A binder for this site has to cover a chemically mixed surface, where aliphatic side chains and aromatic rings lie among acids, amides and hydroxyls. Burying the nonpolar groups is favorable, but every polar group covered along with them gives up water and may need a new partner. The target is a chitin-binding type-4 domain-containing protein from Agaricomycetes, and the starting design is a helical minibinder of 63 residues. All structures and changes in binding described here are computed, and none has been measured.

Target sequence: MFTKCFLITALAAIGASAHGVVTTPTPRGTGSTHKAACGAAVAKKLTDDLTGPIENSLAVVDSSTTDACNLLQCRGFTYADNKAKVQTYSVGDVVDFEIDLVAHHTGYANVSVIDLASNTAIERLFTWPVYADSTLGPSKWPKNDTEFSVTIPDVSSECATAGACAIQWFWYATENSQTYESCVDFVIG

Starting binder: DFIEYLKEKLEEEEEKSKGSKKSNPIIIRIKYFIQLDSQVDPDQKETAIEIYREFFKELMKKL

Computed backbone of the complex, before any changes:
């Protein structure tokens, strides 16, 4: 963890320091559909630092960025580019998550089943009213900020087709106005 | 409030872009903040709105 002074210095010195991303299960990543939808500049910003805040891409939005670029759904990554990563779950499965939380910026977070067509949460699976608390030293960091499990709810009618749903980890670092999203594609099978 | 300001601004920018096939970066940025507000839990919105407002102002200076 960085102290306030060291965090500022580290971010300035590194420039691309990561803050957080889902590492397990395997999350969505970039691909040709993402690049076409968002344009080269936005797609590069979101890919050069997979764990950086989504807001960094807003500074480079240009006329090549299309309405299909949905930055607040899975970081703009698409199901079309991630079909090989779809997990098959049954109702009641316990799914272990690991988050790479590189820097602590106090905010809140949740994990939800997202209806991808509407971009709305249909089931809340986990909630942190306080997440990545920057006032805590490393010995006091809650383990469940980075290692936790969710139980797959009965979304069998909504999530029976690959591409209909994803599990989204959402972190809004209110401390510094930074948003992080990572998605795990899944189907109830 | 700031979200209502953004919605009004969005309507203005959509009217300016009516009939254009080119993407409008201002529209994309405005829609981002409107969507972000919809994803922010109610008990966080007062703090978040002030932060969005300052970030939006800085972002729009580059246009």
């Amino acid at each position: 963890m960085f102290t306030k002074c060291f965090l500022i210095t580290a971010l300035a010195a590194i420039g691309a320091s990561a803050h957080g991303v889902v590492t397990t299960p395997t999350p969505r990543g970039t691909g040709s559909t993402h690049k076409a939808a968002c344009g080269a500049a936005v797609a590069k910003k979101l890919t050069d630092d997979l764990t950086g805040p989504i807001e960094n891409s807003l500074a480079v939005v240009d006329s090549s960025t299309t309405d299909a670029c949905n930055l607040l759904q899975c970081r703009g990554f698409t199901y079309a580019d991630n079909k090989a990563k779809v997990q098959t779950y049954s109702v009641g499965d316990v799914v272990d998550f690991e988050i790479d939380l590189v820097a602590h910026h106090t905010g809140y977070a949740n994990v939800s089943v997202i209806d991808l067509a509407s971009n709305t949460a249909i089931e809340r699976l986990f909630t942190w009213p306080v997440y990545a608390d920057s006032t805590l030293g490393p010995s006091k960091w809650p383990k469940n900020d980075t290692e936790f499990s969710v139980t797959i709810p009965d979304v069998s009618s909504e999530c029976a087709t690959a591409g209909a749903c994803a599990i989204q980890w959402f972190w809004y670092a209110t401390e510094n106005s930074q948003t992080y999203e990572s998605c795990v594609d899944f189907v109830i099978g | 409030d700031f979200i209502e300001y953004l919605k009004e601004k969005l309507e203005e920018e959509e009217e300016k872009s009516k009939g254009s096939k080119k993407s409008n970066p201002i529209i994309i940025r405005i829609k981002y903040f409107i969507q972000l507000d919809s994803q922010v839990d109610p008990d966080q919105k007062e703090t978040a709105i002030e932060i969005y407002r300052e970030f939006f102002k800085e972002l729009m200076k580059k246009l």

In the starting model, the binder's second helix lies across the target's helical residues Ile54, Glu55 and Leu58 and its loop residues Val61, Thr65, Leu71 and Leu72. The binder's next loop and third helix cover target strands bearing Tyr108, Phe170 and Tyr172. Each round applies one or more mutations to the template, the best design up to that point, and is judged against it.

Round 1 changes the binder's Val40 to Ile and comes out ahead in the prediction. This residue, in the loop after the second helix, rests against the target's Tyr108 both before and after. Isoleucine keeps valine's branched shape and adds a carbon, which plausibly fills the space beside the ring better. Elsewhere, the binder's Phe55 gains contact with target Ser177, while its Leu36 loses target Leu72 and Phe170. Ile40 enters the template.

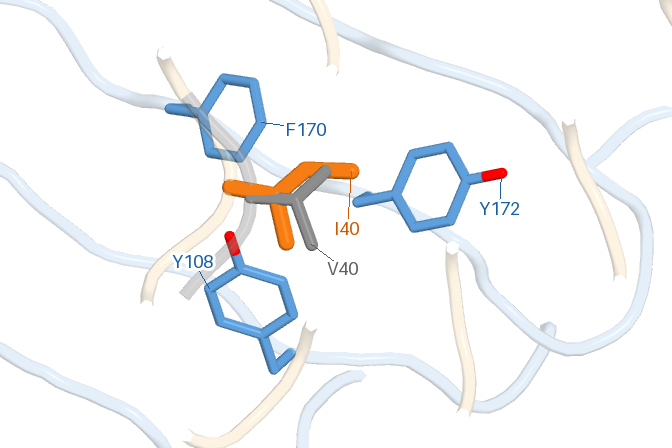
Val40 to Ile near target Tyr108, Phe170 and Tyr172, with the old side chain gray, the new one orange and target residues blue. Here and below, any dashes link polar atoms that lie close in one sampled model; the description keeps to bonds found in a majority of the models.

In round 2, Ser23 to Asn, in the loop before the binder's second helix, is predicted to be deleterious. Serine hydrogen-bonds to the backbone of target Thr65. Asparagine keeps that bond, adds one to the backbone of target Ser63 and lies against both residues, though the binder's Asp41 loses its hydrogen bond to target Asn110. The local contacts do not explain the setback, and the template keeps serine.

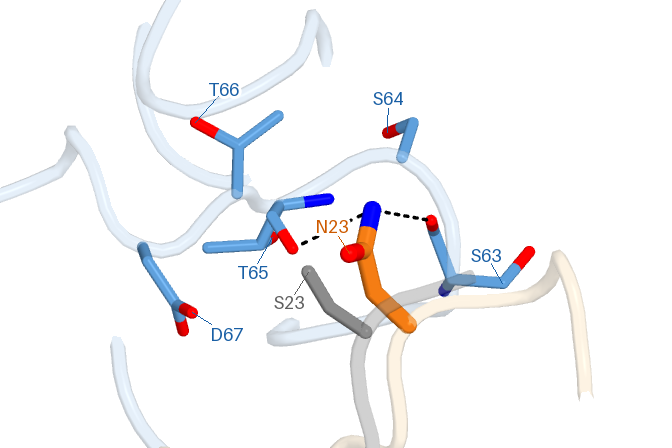
Ser23 to Asn beside the target loop from Ser63 to Asp67.

Round 3 pairs Ile28 to Val with Lys62 to Thr, and the result is predicted to be neutral. On the binder's second helix, the smaller valine still reaches target Val61 and Thr65. At the end of the third helix, threonine gives up the contact that lysine makes with target Leu7. Unless the effects cancel, neither the extra carbon nor that peripheral contact matters much. The template is unchanged.

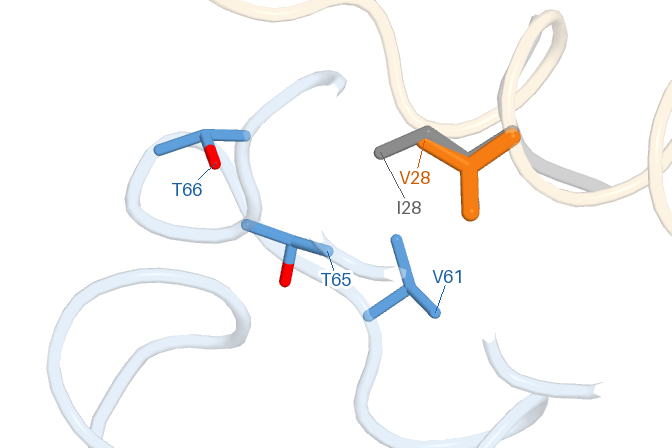
Ile28 to Val with target Val61, Thr65 and Thr66.

Round 4 combines Ser23 to Asn, Tyr32 to Phe and Ile51 to Val, and the set is predicted to be beneficial. The binder's Tyr32, midway along the second helix, sits among target Ile54, Glu55, Leu58, Leu71 and Leu72 and hydrogen-bonds to Glu55. Phenylalanine loses the bond but keeps all those neighbors, so the ring may be what this largely nonpolar pocket needs. On the third helix, Val51 retains target Thr174 and Ser177 and adds Tyr172. Asn23 now bonds to the backbone of target Ser63 in place of Thr65.

Since Asn23 fared worse alone, the other mutations are the likelier source of the gain, though their shares cannot be separated. All three are carried forward.

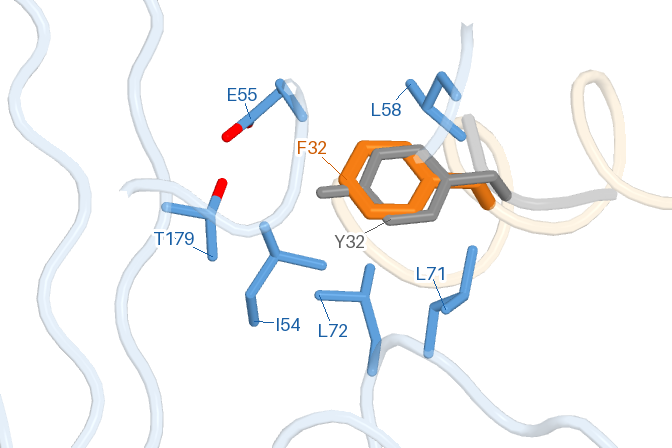
Tyr32 to Phe among target Ile54, Glu55, Leu58, Leu71, Leu72 and Thr179.

With Phe32 to Leu and Phe55 to Ile, round 5 falls far behind in the prediction. In the template, the binder's Phe32 fills the pocket just described, and its Phe55, on the third helix, covers target Glu55 and Ser177. The variant cannot be placed on the target with confidence, so its contacts are unknown. Smaller aliphatic side chains probably fail to replace the broad faces of the rings, but either mutation could be responsible. Both phenylalanines stay.

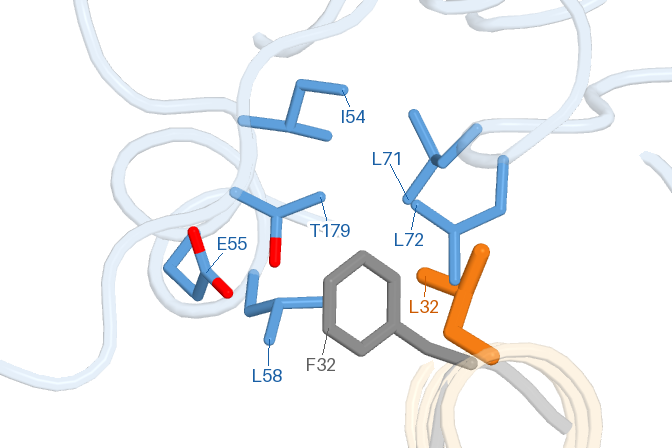
Phe32 to Leu, with the variant laid onto the earlier design's pose, among target Ile54, Glu55, Leu58, Leu71, Leu72 and Thr179.

Round 6 introduces Phe33 to His and Leu36 to Ser, a pair predicted to be strongly deleterious. Both positions are on the binder's second helix, where Phe33 meets target Leu58 and Leu36 meets target Leu72, Phe170 and Tyr172. Again the modelling yields no reliable arrangement of the complex. Polar replacements, one of them much smaller, would be expected to leave this hydrophobic surface poorly covered, although the damage cannot be assigned to either alone. Neither is kept.

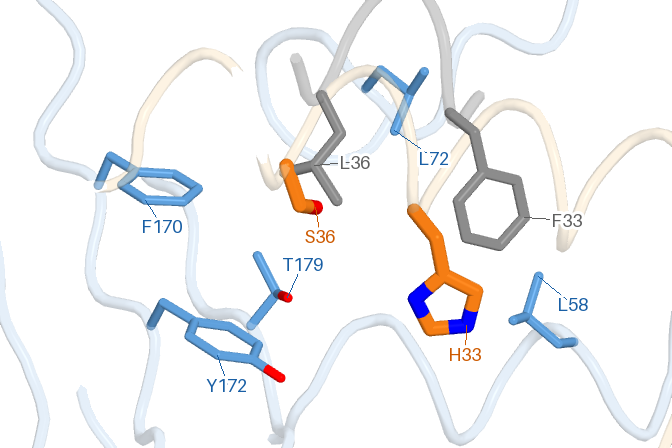
Leu36 to Ser and Phe33 to His, with target Leu58, Leu72, Phe170, Tyr172 and Thr179.

Round 7, Gln39 to Met with Val51 to Ala, comes out ahead in the prediction. At the end of the binder's second helix, glutamine touches target Phe170 and hydrogen-bonds to target Glu181. Methionine gives up that bond and lies against both Leu72 and Phe170, which should suit a flexible, nonpolar side chain. Ala51 keeps valine's contacts with target Tyr172, Thr174 and Ser177, and its backbone now hydrogen-bonds to Ser177, perhaps because a small residue lets the helix approach more closely.

Hydrogen bonds also form from binder Asn23 to the target's Thr65 backbone, from binder Gln35 to target Asn70 and from binder Asp41 to target Asn110. Both mutations join the template, with the credit undivided.

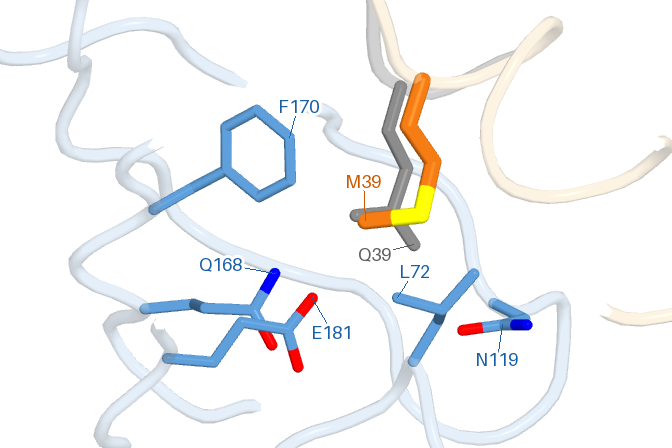
Gln39 to Met near target Leu72, Asn119, Gln168, Phe170 and Glu181.

In round 8, Ile28 to Phe and Gln44 to Asp together land far behind in the prediction. Phe28 keeps target Val61 and Thr65 and extends to Cys69 and Leu71. On the binder's third helix, Gln44 lies against target Tyr108 and hydrogen-bonds to the backbone of target Pro129, whereas aspartate retains only the Tyr108 contact. It is shorter, cannot donate a hydrogen bond to a backbone carbonyl, and puts another negative charge near the binder's Asp41, which loses its bond to target Asn110. The pair is discarded.

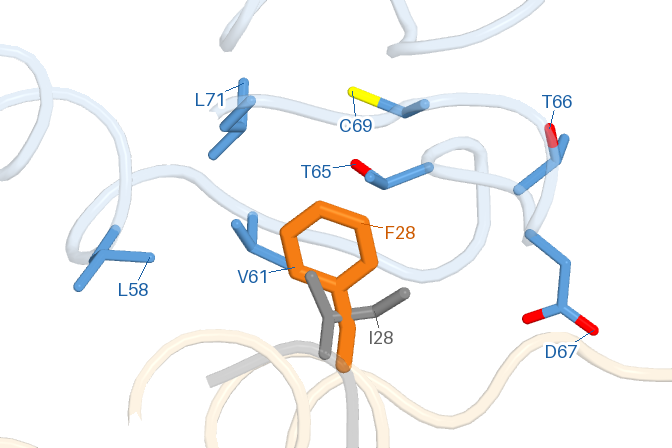
Ile28 to Phe with target Leu58, Val61, Thr65, Thr66, Asp67, Cys69 and Leu71.

Round 9 takes Ile28 to Phe alone, and the prediction is essentially level. The ring again reaches target Cys69 and Leu71, while the binder's Asn23 loses its bond to the backbone of target Thr65. Position 28 thus appears to accept nonpolar side chains of quite different sizes. This also points to Asp44 as the main liability in round 8, alone or in combination with the ring. The template retains Ile28.

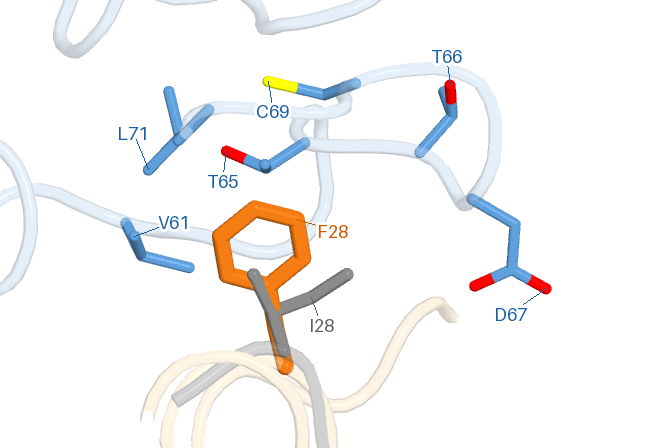
Ile28 to Phe beside target Val61, Thr65, Thr66, Asp67, Cys69 and Leu71.

Gln35 to Lys and Leu36 to Ile, tested in round 10, are predicted to be strongly deleterious. On the binder's second helix, Lys35 stays against target Leu72 but trades glutamine's hydrogen bond to Asn70 for one to the backbone of Asn119. Ile36 touches target Leu72, Phe170, Tyr172 and Thr179, where this template's leucine touches only Tyr172. However, binder Ile40 loses target Phe170, binder Asp41 loses its bond to Asn110, and binder Gln44 loses its bond to Pro129. The changes may unseat the neighboring binder loop, and neither is adopted.

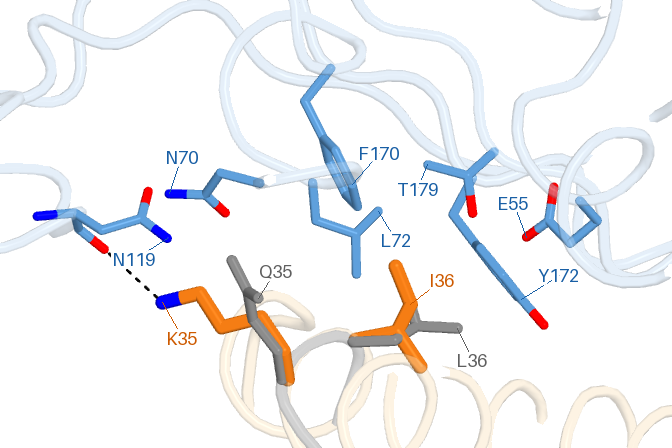
Leu36 to Ile and Gln35 to Lys, with target Glu55, Asn70, Leu72, Asn119, Phe170, Tyr172 and Thr179.

Round 11 makes the mutations Asp41 to Ala, Thr47 to Glu and Phe55 to Lys, and comes out behind in the prediction. The binder's loop residue Asp41 forms a salt bridge with target Arg124, a hydrogen bond to Asn110 and a backbone hydrogen bond to Tyr108. Alanine loses these and only grazes Tyr108. On the third helix, Glu47 makes fuller contact with target Thr174 than threonine does. Lys55 keeps target Ser177 but loses target Glu55, forming no salt bridge despite the opposite charge. Losing the aspartate's network or the aromatic ring could each explain the result, and the template stands.

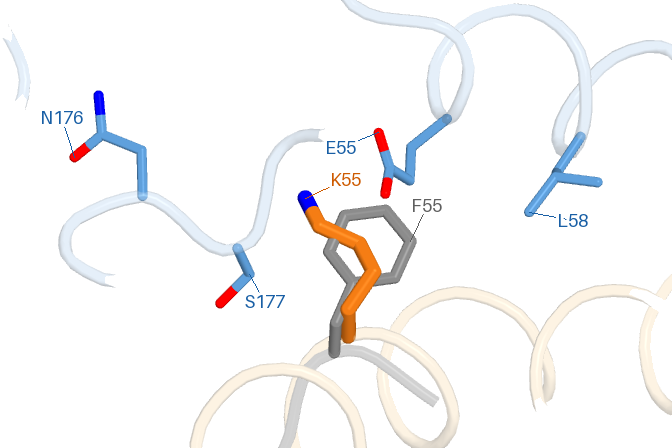
Phe55 to Lys near target Glu55, Leu58, Asn176 and Ser177.

For round 12, the binder's Glu58 to Met is predicted to be neutral. Glutamate, late in the third helix, only brushes target Leu11, and methionine finds no consistent partner. A hydrophobic side chain presumably gains little with nothing to bury itself against, and it is not retained.

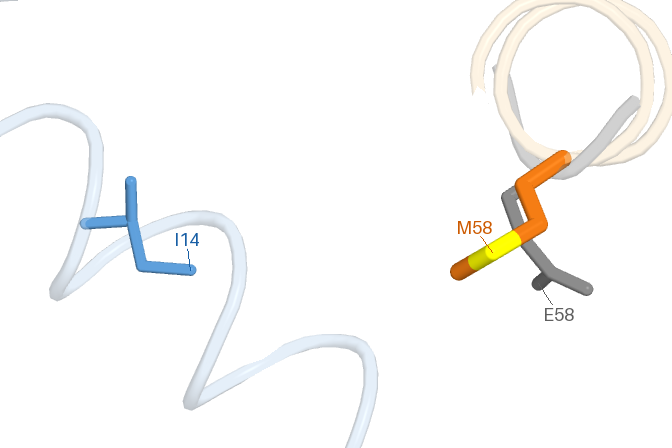
Glu58 to Met near target Ile14.

Round 13 tests Leu36 to Ile by itself, and it is predicted to be deleterious. Isoleucine again adds target Leu72, Phe170 and Thr179 to the Tyr172 contact, yet binder Asp41 loses its bond to target Asn110 and binder Tyr52 loses its backbone bond to target Tyr172. Branching close to the backbone suits a helix less well and may alter how this one sits, so a wider set of neighbors need not mean a better fit. The setback is smaller than in round 10, suggesting that Lys35 adds a cost there. Leu36 stays.

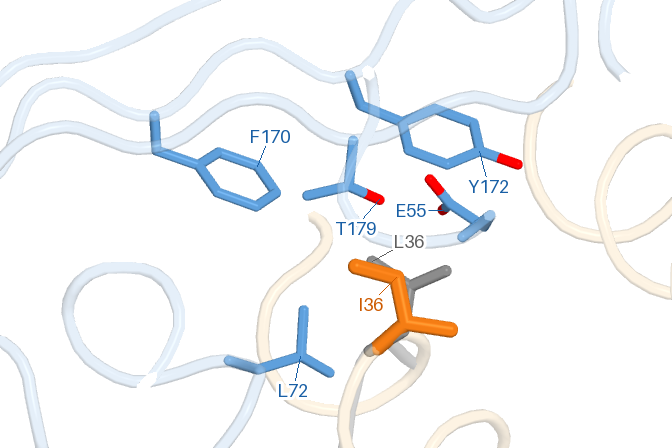
Leu36 to Ile among target Glu55, Leu72, Phe170, Tyr172 and Thr179.

Round 14 couples Glu11 to Lys with Ile28 to Phe and leaves the prediction about where it was. Position 11, on the binder's first helix, has no lasting contact with the target in either form, and Phe28 repeats its contacts from round 9. The charge reversal seems to be tolerated away from the interface. Neither mutation is carried forward.

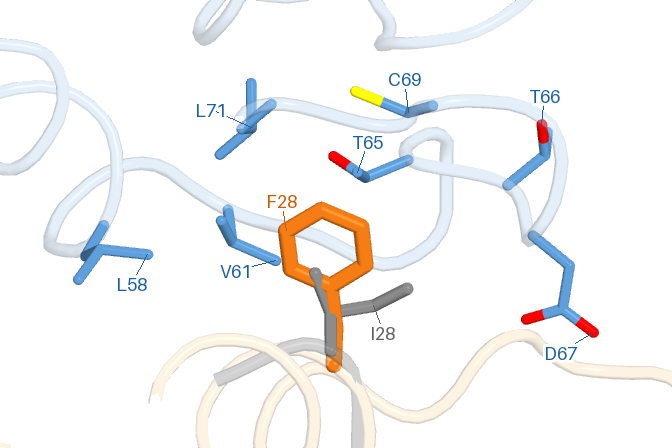
Ile28 to Phe shown against target Leu58, Val61, Thr65, Thr66, Asp67, Cys69 and Leu71.

In round 15, Glu4 to Asp is predicted to be neutral. This residue also lies on the binder's first helix, and neither acid engages the target, so shortening it would be expected to matter little. The template keeps glutamate.

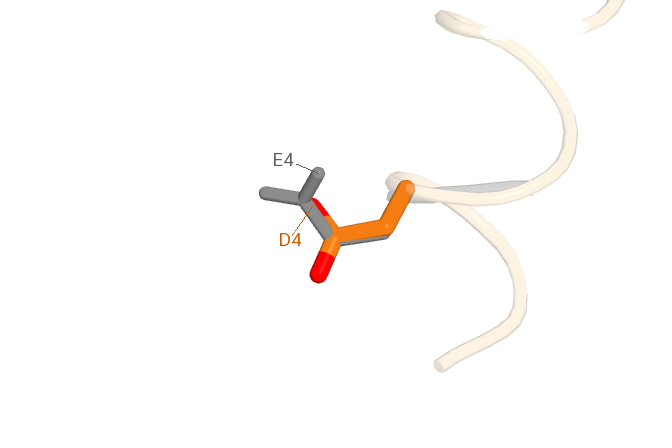
Glu4 to Asp, with no target residue close enough to be drawn.

The best design overall is the template from round 7, which differs from the start by Ser23 to Asn, Tyr32 to Phe, Gln39 to Met, Val40 to Ile and Ile51 to Ala. It comes out far ahead of the starting design in the prediction, and its interface is modelled with confidence.

Final binder: DFIEYLKEKLEEEEEKSKGSKKNNPIIIRIKFFIQLDSMIDPDQKETAIEAYREFFKELMKKL

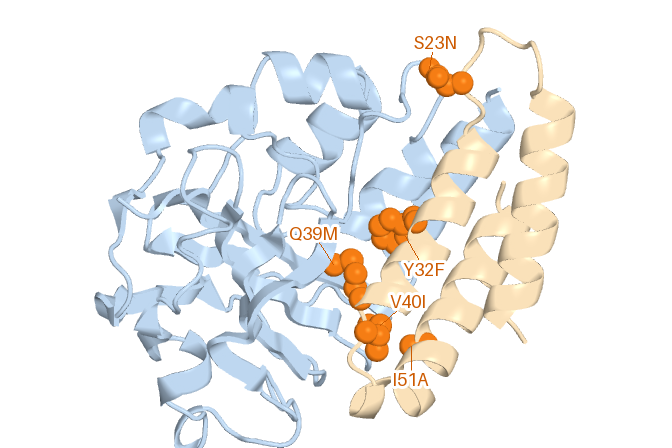
The whole final complex, with the target pale blue, the binder pale orange and side chains that differ from the start as orange spheres.

The predictions favor a binder with a continuous nonpolar face. That means a ring at position 32 in the pocket around target Leu58, Leu71 and Leu72, supported by Phe33 and Phe55, then Leu36, Met39 and Ile40 over target Tyr172, Phe170 and Tyr108. A small residue at binder position 51 appears to suit the approach to target Ser177. Of these preferences, only Ile40 over valine and Leu36 over isoleucine rest on single mutations, and the others are inferred from combinations.

Around that face, the predictions favor keeping the binder's polar links, with Asp41 to target Arg124 and Asn110, Gln44 to the Pro129 backbone and Gln35 to Asn70. Asn23 is present in the best design but has no demonstrated benefit of its own. Binder position 28 tolerates valine, isoleucine or phenylalanine, and the mutations tried at 4, 11, 58 and 62 make little predicted difference. The changes to avoid are isoleucine at 36 and, on the evidence of combined mutations, shrinking the interface rings, putting polar residues into the nonpolar face, removing Asp41, or placing an aspartate at 44 or a lysine at 35.